Nanobody design against DegU

The target was the transcriptional regulatory protein DegU from Bifidobacterium bohemicum, possibly a single domain of it.

Target sequence: MRTPQLIAAIHSVAQGDAILTPRVTRQVIERGVPRALPAAQREHIRALFSTLSPREADIARLIADGLSNAEIADRLVIQQASVRRNVSRILAKLGLRDRVQIAVEWYRSGM

Starting nanobody, numbered sequentially along the chain: QVQLQESGGGLVQPGGSLRLSCAASGTLSSIKLMGWYRQAPGKERELVASILSNGSPLYAESVEGRFTISRDNVKNTLYLQMNSLKPEDTAMYYCRDIASGSWGQGTQVTVSS

Predicted structure:
């Protein structure tokens, strides 16, 4: 089942019981971002994303594309530990709680 | 180039309030995006709140509902009103012109009983 199972998966990830897969991440974005934000709000979020280093921006984009840490590490030819460190820095720079929010904010800003 | 000077930090008890100010040397209205960041010992410097030139704010989840960012383009001053302060809000607070990347010197906020 699509929606109830998706909600359960989000709940599990939020409580630390599971890790959000790339496929589930994409489904969350498609169903959880109902409308384009007003232009000023989009500009605000895009300006915040511009504070990321080039590496951090690449990782944020790949998270928004639904890639796992392992896939990101392989794509960028870096260690998974480095990916995790960069995600932590992205979260701090953007004031976000978890990697799902990175994908949501990326999508809401129309990047 | 913009120079930034923070003030208003200090020692406060839990549940208390402080108002931080950031004086800008240039015309604040020409600065697209301003923000407040904080850094506790041993942690990354993290965004607390940001505000566009048109006054539109955005807040970190950890401070939503407790902190209010504002800007006064006539006085060239950025503000952070911090209410219901908690020990975990203890940090050095920095004003930033996010567009240019310029930082202020920081002002210490300590929340302790």
């Amino acid at each position: 089942m699509r929606t109830p199972q998706l909600i359960a998966a989000i709940h599990s990830v939020a409580q630390g019981d599971a890790i959000l897969t790339p496929r589930v991440t994409r489904q969350v974005i498609e169903r959880g971002v109902p409308r384009a934000l007003p232009a000023a709000q989009r500009e605000h979020i895009r300006a915040l994303f511009s504070t990321l280093s080039p590496r951090e921006a690449d990782i944020a984009r790949l998270i928004a594309d639904g890639l796992s840490n392992a896939e990101i590490a392989d794509r960028l030819v870096i260690q998974q530990a480095s990916v995790r460190r960069n995600v932590s820095r992205i979260l701090a720079k953007l004031g976000l709680r978890d990697r799902v929010q990175i994908a949501v904010e990326w999508y809401r800003s129309g990047m | 180039q913009v120079q930034l000077q923070e003030s208003g930090g200090g020692l406060v008890q839990p549940g208390g309030s402080l108002r931080l100010s950031c004086a800008a040397s240039g015309t604040l209205s020409s600065i697209k995006l301003m923000g407040w960041y904080r850094q506790a010992p041993g942690k990354e410097r993290e965004l607390v709140a940001s505000i566009l030139s048109n006054g539109s704010p955005l807040y970190a989840e950890s401070v939503e509902g407790r902190f209010t960012i504002s800007r006064d383009n006539v006085k060239n001053t950025l503000y952070l009103q911090m209410n219901s302060l908690k020990p975990e809000d203890t940090a050095m607070y920095y004003c930033r012109d996010i567009a240019s990347g310029s930082w202020g010197q920081g002002t210490q906020v300590t929340v302790s009983s």

All structures and changes in binding reported here were predicted, and none was measured.

Step 1. With K32R+S50D+L52I applied to the starting nanobody, predicted binding went down. Position 32 lay in CDR1, and positions 50 and 52 in CDR2. Neither the start nor the variant could be placed reliably on DegU, so there were no contacts to explain the drop. The start remained the working design.

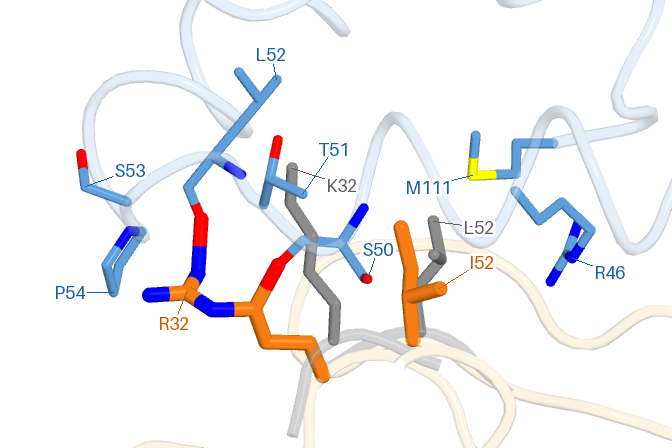
L52I and K32R near target R46, S50 to P54 and M111, with the earlier binder overlaid on the variant; old side chains are gray, new ones orange and target residues blue. The close-ups each come from a single predicted structure, whose polar contacts are dashed; a bond that most other predictions lack is treated as absent in the text.

Step 2. The N54I+S56Q+I98F variant was assessed next, and its predicted binding was weaker than that of the working design. It carried larger side chains at two CDR2 positions and one in CDR3. Its placement was again uncertain, leaving no way to single out a mutation, and all three were dropped.

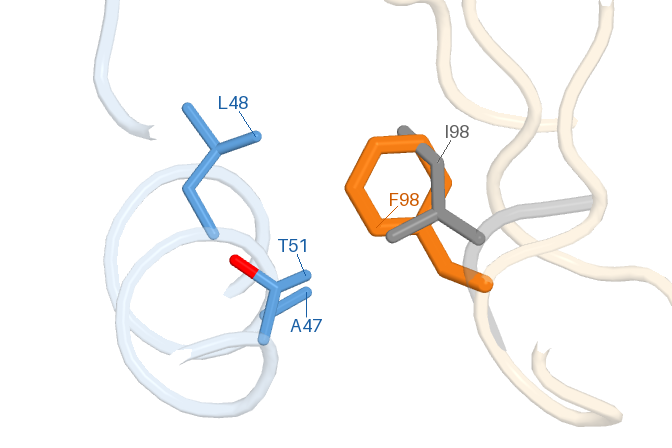
I98F with target A47, L48 and T51.

Step 3. Carrying L33I, the binder was predicted to attach to the target far more firmly. The model now settled on a binding site, where I33 in CDR1 lay against H44 and A47 of a target helix. Isoleucine is as large and hydrophobic as leucine but branches closer to the backbone, so the gain probably came from a better match in shape. The L33I variant became the working design.

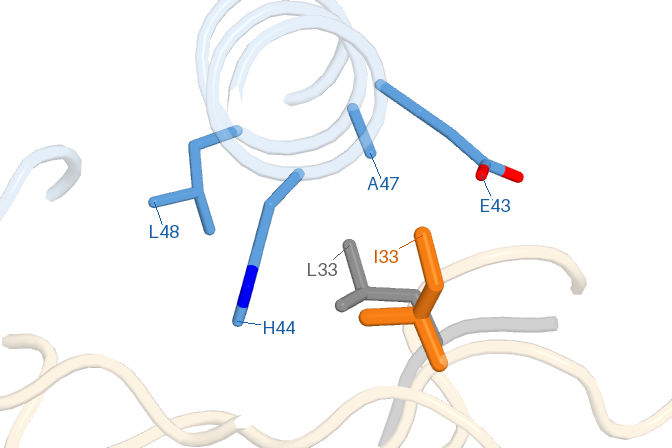
L33I with target E43, H44, A47 and L48.

Step 4. For the L58F variant, the modelled interface bound worse. L58 in CDR2 had rested against target H44, I45 and L48, whereas the phenylalanine reached only H44 and L48. Binder S50 also stopped packing against H44, although binder L52 gained contact with target E43 and the backbone of binder S56 formed a hydrogen bond to H44. The rigid ring seemed to shift the loop into a poorer fit in this design, and leucine stayed.

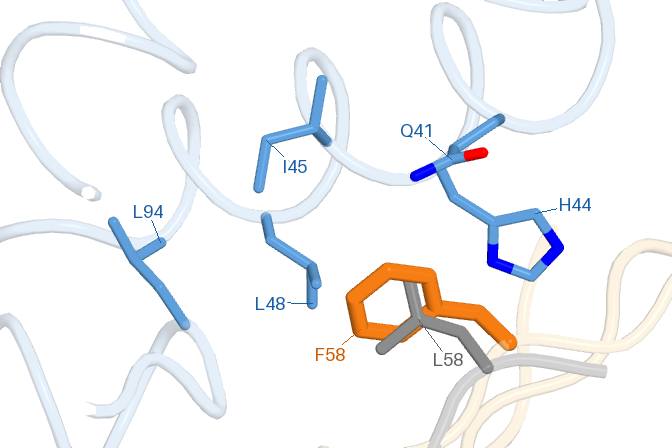
L58F with target Q41, H44, I45, L48 and L94.

Step 5. When P57T was applied, predicted binding stayed about flat. Proline and threonine at this CDR2 position both only grazed target H44. Elsewhere, binder I33 gained target L48, binder L52 traded target A40 for E43, and the binder's S56 backbone hydrogen-bonded to H44. Packing was lost between binder S50 and H44, and between binder E44 and target R89. These changes apparently cancelled out, and the mutation was not kept.

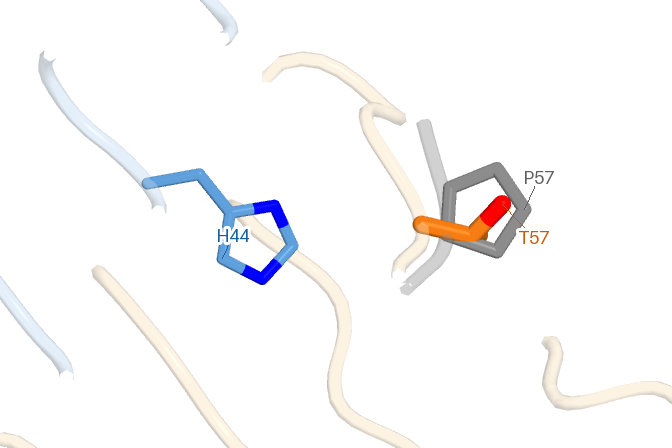
P57T with target H44.

Step 6. Binding of the S50I variant was predicted to be far weaker than that of the working design. Binder S50 had both hydrogen-bonded to target H44 and packed against it, while the variant had no dependable placement. Isoleucine lacks the hydroxyl and takes up more room, and either change could have spoiled the fit against the histidine. Serine was retained.

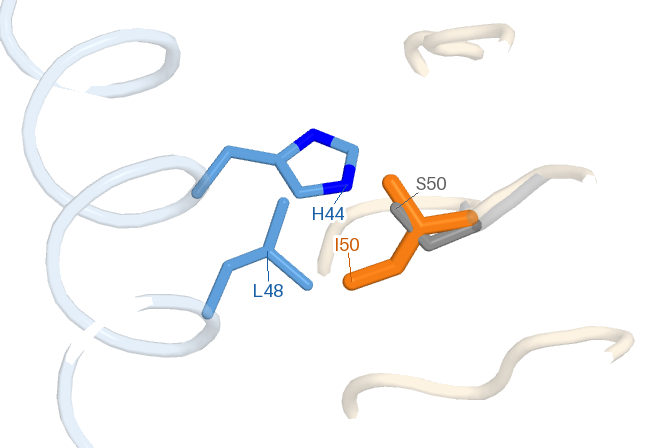
S50I with target H44 and L48, the variant overlaid on the earlier complex.

Step 7. With L52Y+S56T+L58A, the binder was expected to attach far less firmly. In the working design, its L52 had contacted target A40 and H44, its S56 had brushed H44, and its L58 had covered H44, I45 and L48. The variant no longer docked convincingly. Added bulk at 52 and lost hydrophobic surface at 58 were both plausible causes, which this step could not separate. The set was discarded.

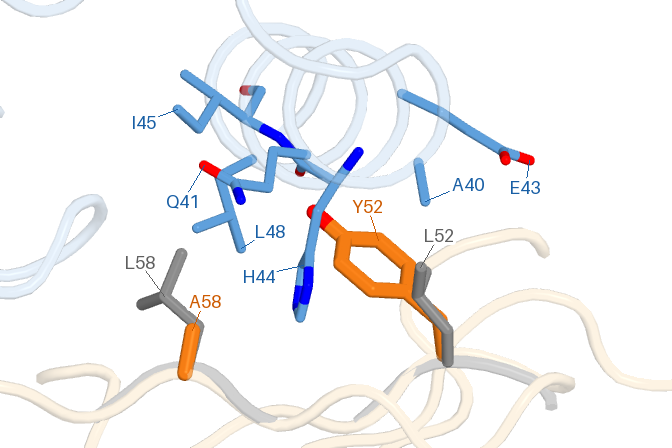
L52Y and L58A with target A40, Q41, E43, H44, I45 and L48, the variant overlaid on the earlier complex.

Step 8. The interface of the S56A variant was computed to bind worse. Serine and alanine at this CDR2 position each made only marginal contact with target H44, so the contacts did not explain the loss. The hydroxyl may have helped hold the loop in shape, and serine stayed.

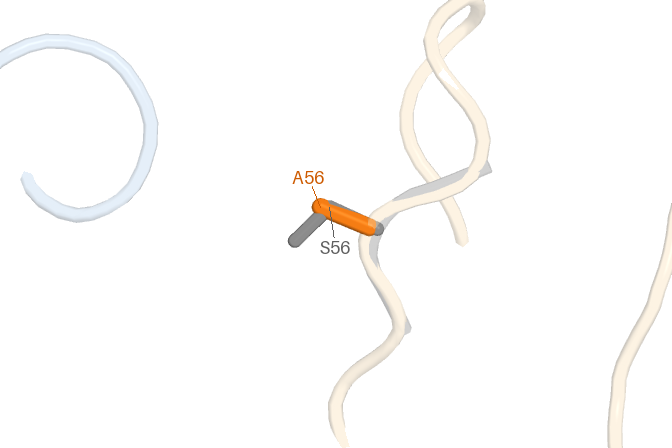
S56A, with no target residue close enough to be drawn.

Step 9. Applying L58G made predicted binding fall sharply. Glycine removed the entire side chain that had lain on target H44, I45 and L48, and the model could no longer position the binder with confidence. Lost hydrophobic packing was the likely cause, perhaps compounded by a more flexible backbone. The working design was unchanged.

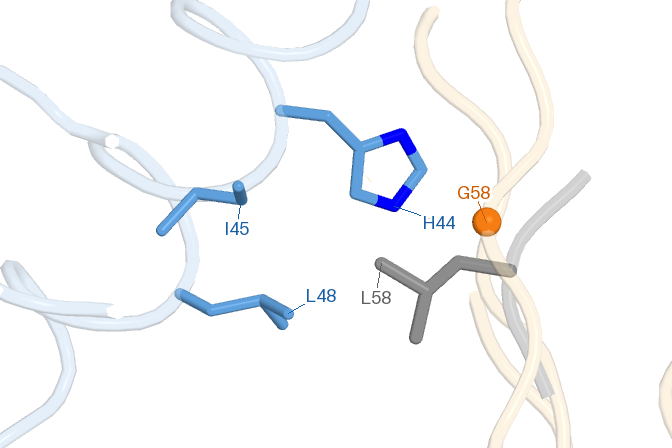
L58G with target H44, I45 and L48.

Step 10. The L58A variant, this time with no accompanying mutations, had far weaker predicted binding than the working design. It too lacked a reliable placement, presumably because a methyl group could not cover target H44, I45 and L48 as leucine had. Alanine is less flexible than glycine, so the missing side-chain surface was the simpler explanation for both results. This mutation, which was not kept, was also enough by itself to produce a loss like that in step 7.

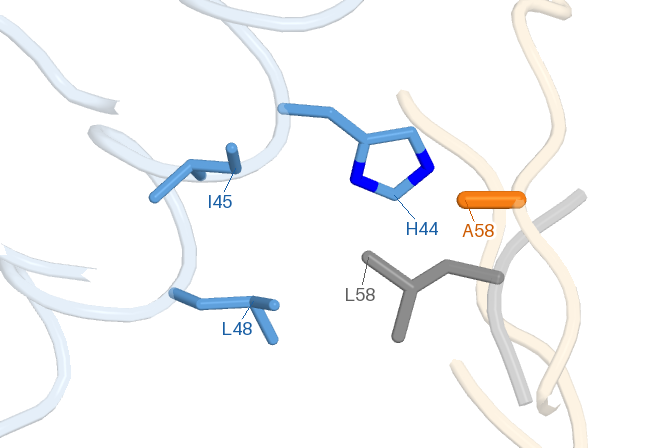
L58A with target H44, I45 and L48.

Step 11. Carrying L58Q, the binder was predicted to hold the target less firmly. Glutamine kept the contact with target H44 but lost I45 and L48. Its length probably preserved the docking that glycine and alanine had lost, while its polar amide was a poor partner for two aliphatic side chains. Leucine was retained.

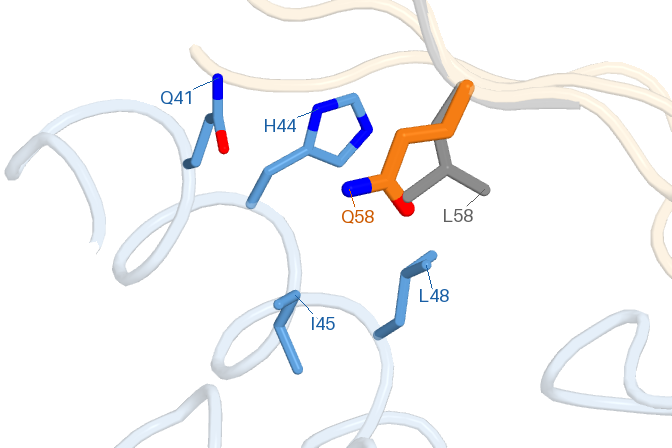
L58Q with target Q41, H44, I45 and L48.

Step 12. For K32E+L52H+I98D, the modelled interface bound far worse. Binder K32 had made no lasting contact, binder L52 had lain against target A40 and H44, and binder I98 had skimmed target A47, L48 and T51. The variant had no clear binding position. A glutamate near target E43, an aspartate beside a largely nonpolar patch, or a ring at 52 could each have been responsible. None was carried forward.

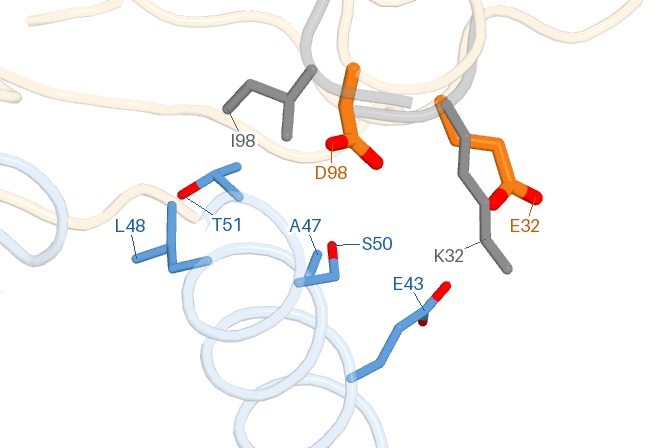
I98D and K32E with target E43, A47, L48, S50 and T51, the variant overlaid on the earlier complex.

Step 13. When L52A was applied, predicted binding went up. The alanine kept leucine's contact with target H44 and gave up A40. Binder I98 now packed against target A47, while binder L58 lost its contact with target L48. The contacts did not clearly account for the gain, though a smaller side chain may have let the binder sit more comfortably on the helix. The working design now carried L33I+L52A.

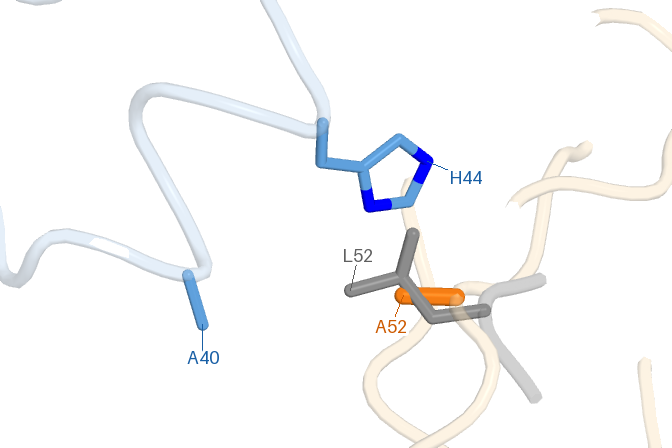
L52A with target A40 and H44.

Step 14. Predicted binding of the L28I variant was on par with that of the working design. Neither residue at this CDR1 position made lasting contact with DegU. A salt bridge between binder K32 and target E43, present in the new working design, disappeared at no evident cost, suggesting that it contributed little. The mutation was not adopted.

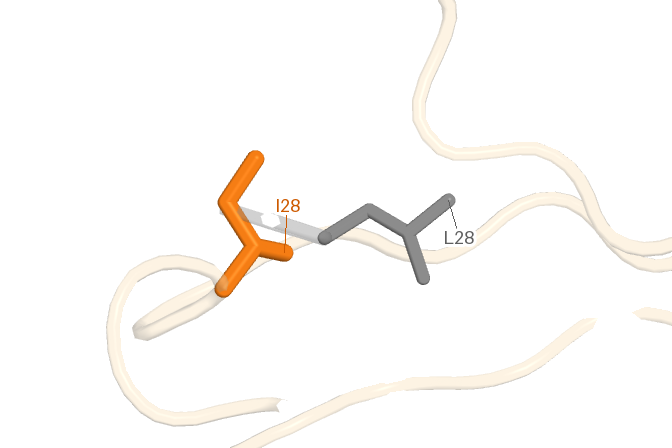
L28I, with no target residue close enough to be drawn.

Step 15. With S50M, the binder was expected to attach far less firmly. Methionine replaced the serine that hydrogen-bonded to and packed against target H44, and the docking became unreliable. A flexible hydrophobic side chain thus fared as poorly as the branched one in step 6. This suggested that the site needed small size, a hydroxyl or both, and serine stayed.

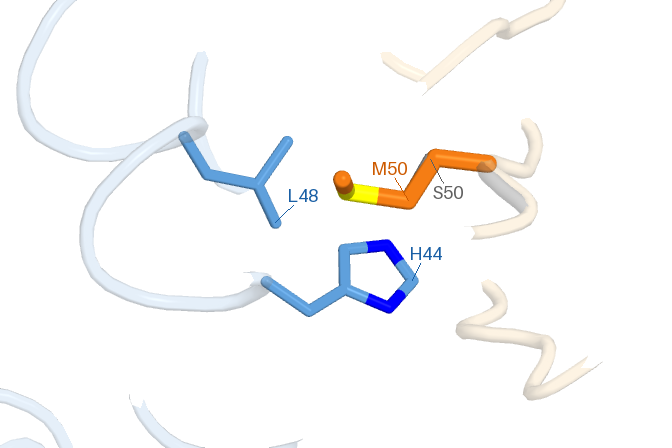
S50M with target H44 and L48, the variant overlaid on the earlier complex.

Step 16. The S50H+L58G+I98T interface was computed to bind far worse. The mutations replaced binder S50 and L58, both in contact with target H44, and binder I98, which lay on target A47. No trustworthy complex emerged. L58G alone had caused a large loss in step 9, so little could be inferred about the other two mutations, and all three were dropped.

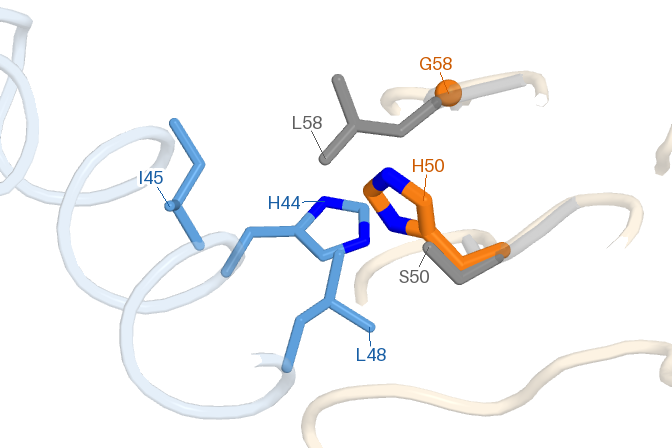
S50H and L58G with target H44, I45 and L48, the variant overlaid on the earlier complex.

Step 17. Applying Y59F left predicted binding essentially flat. This CDR2 position stayed out of regular contact with the target, with or without its hydroxyl. The salt bridge from binder K32 to target E43 again vanished without a clear penalty. The working design was left as it was.

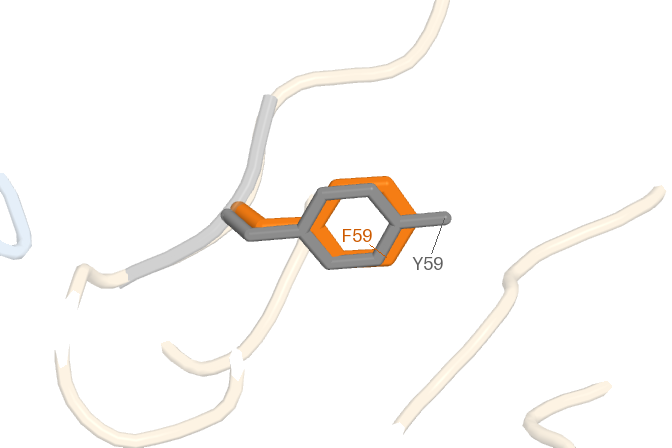
Y59F, with no target residue close enough to be drawn.

Step 18. The I51L+P57T+L58F variant had stronger predicted binding than the working design. Binder positions 51 and 57 only brushed target H44 before and after, while position 58 moved its contact from H44 to target L48. Binder S56 now packed against H44 and hydrogen-bonded to it through both backbone and side chain. The salt bridge from binder K32 to target E43 was lost, as was the packing of binder I98 on target A47. Tested singly before L52A was in place, L58F had lowered predicted binding and P57T had been neutral, and I51L was never tested alone. The gain therefore could not be assigned to one mutation and may have reflected a joint adjustment of CDR2. All three were kept.

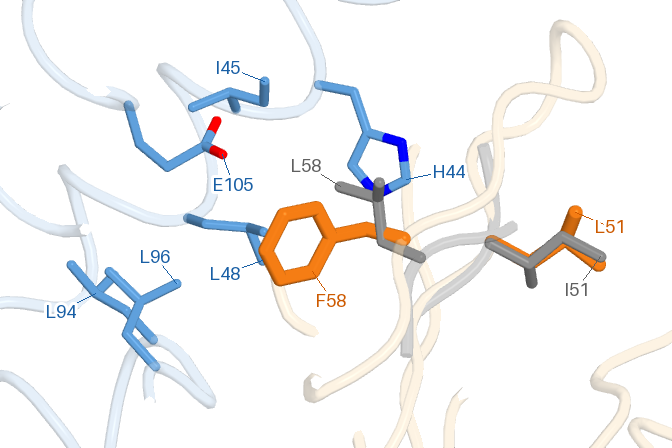
L58F and I51L with target H44, I45, L48, L94, L96 and E105.

The best design overall carried L33I+I51L+L52A+P57T+L58F. It was predicted to bind far better than the start, with moderate confidence in the modelled interface.

Final sequence: QVQLQESGGGLVQPGGSLRLSCAASGTLSSIKIMGWYRQAPGKERELVASLASNGSTFYAESVEGRFTISRDNVKNTLYLQMNSLKPEDTAMYYCRDIASGSWGQGTQVTVSS

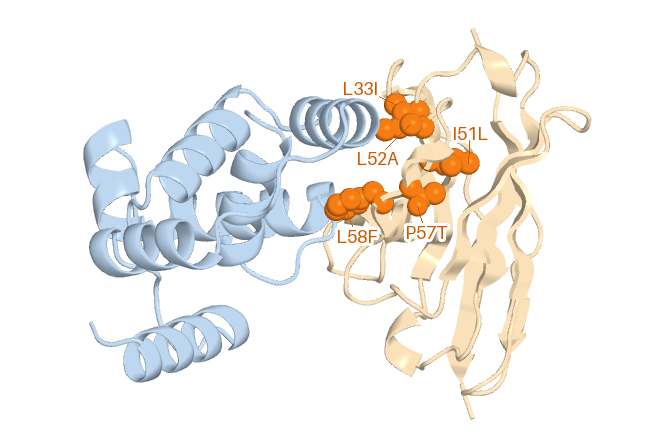
The whole final complex, with the target pale blue, the binder pale orange and the side chains that differ from the start as orange spheres.

The predictions favored a binder built around target H44 and L48. Isoleucine at binder position 33 packed against both and gave the one large gain. Around H44, the preferred CDR2 side chains were small: serines at 50 and 56 for hydrogen bonds, and alanine at 52. Binder N54 lay on target A40 along the same helix. Position 58 called for a large hydrophobic side chain, with leucine preferred in the earlier loop and phenylalanine accommodated against L48 in the final one.

Framework residues covered a second stretch of DegU, although no step tested them. Binder E44 and E61 formed salt bridges with target R89 and R97, respectively, and binder L47 packed against target L48 and L94. Binder E46 and A60 rested on target A92 and G95, and the backbones of binder L47 and E61 hydrogen-bonded to those of the same two residues.

The predictions argued against larger hydrophobic residues at binder position 50, glycine, alanine or glutamine at 58, and removal of the hydroxyl at 56. Conservative mutations at 28 and 59 made little difference, and the salt bridge to target E43 appeared dispensable.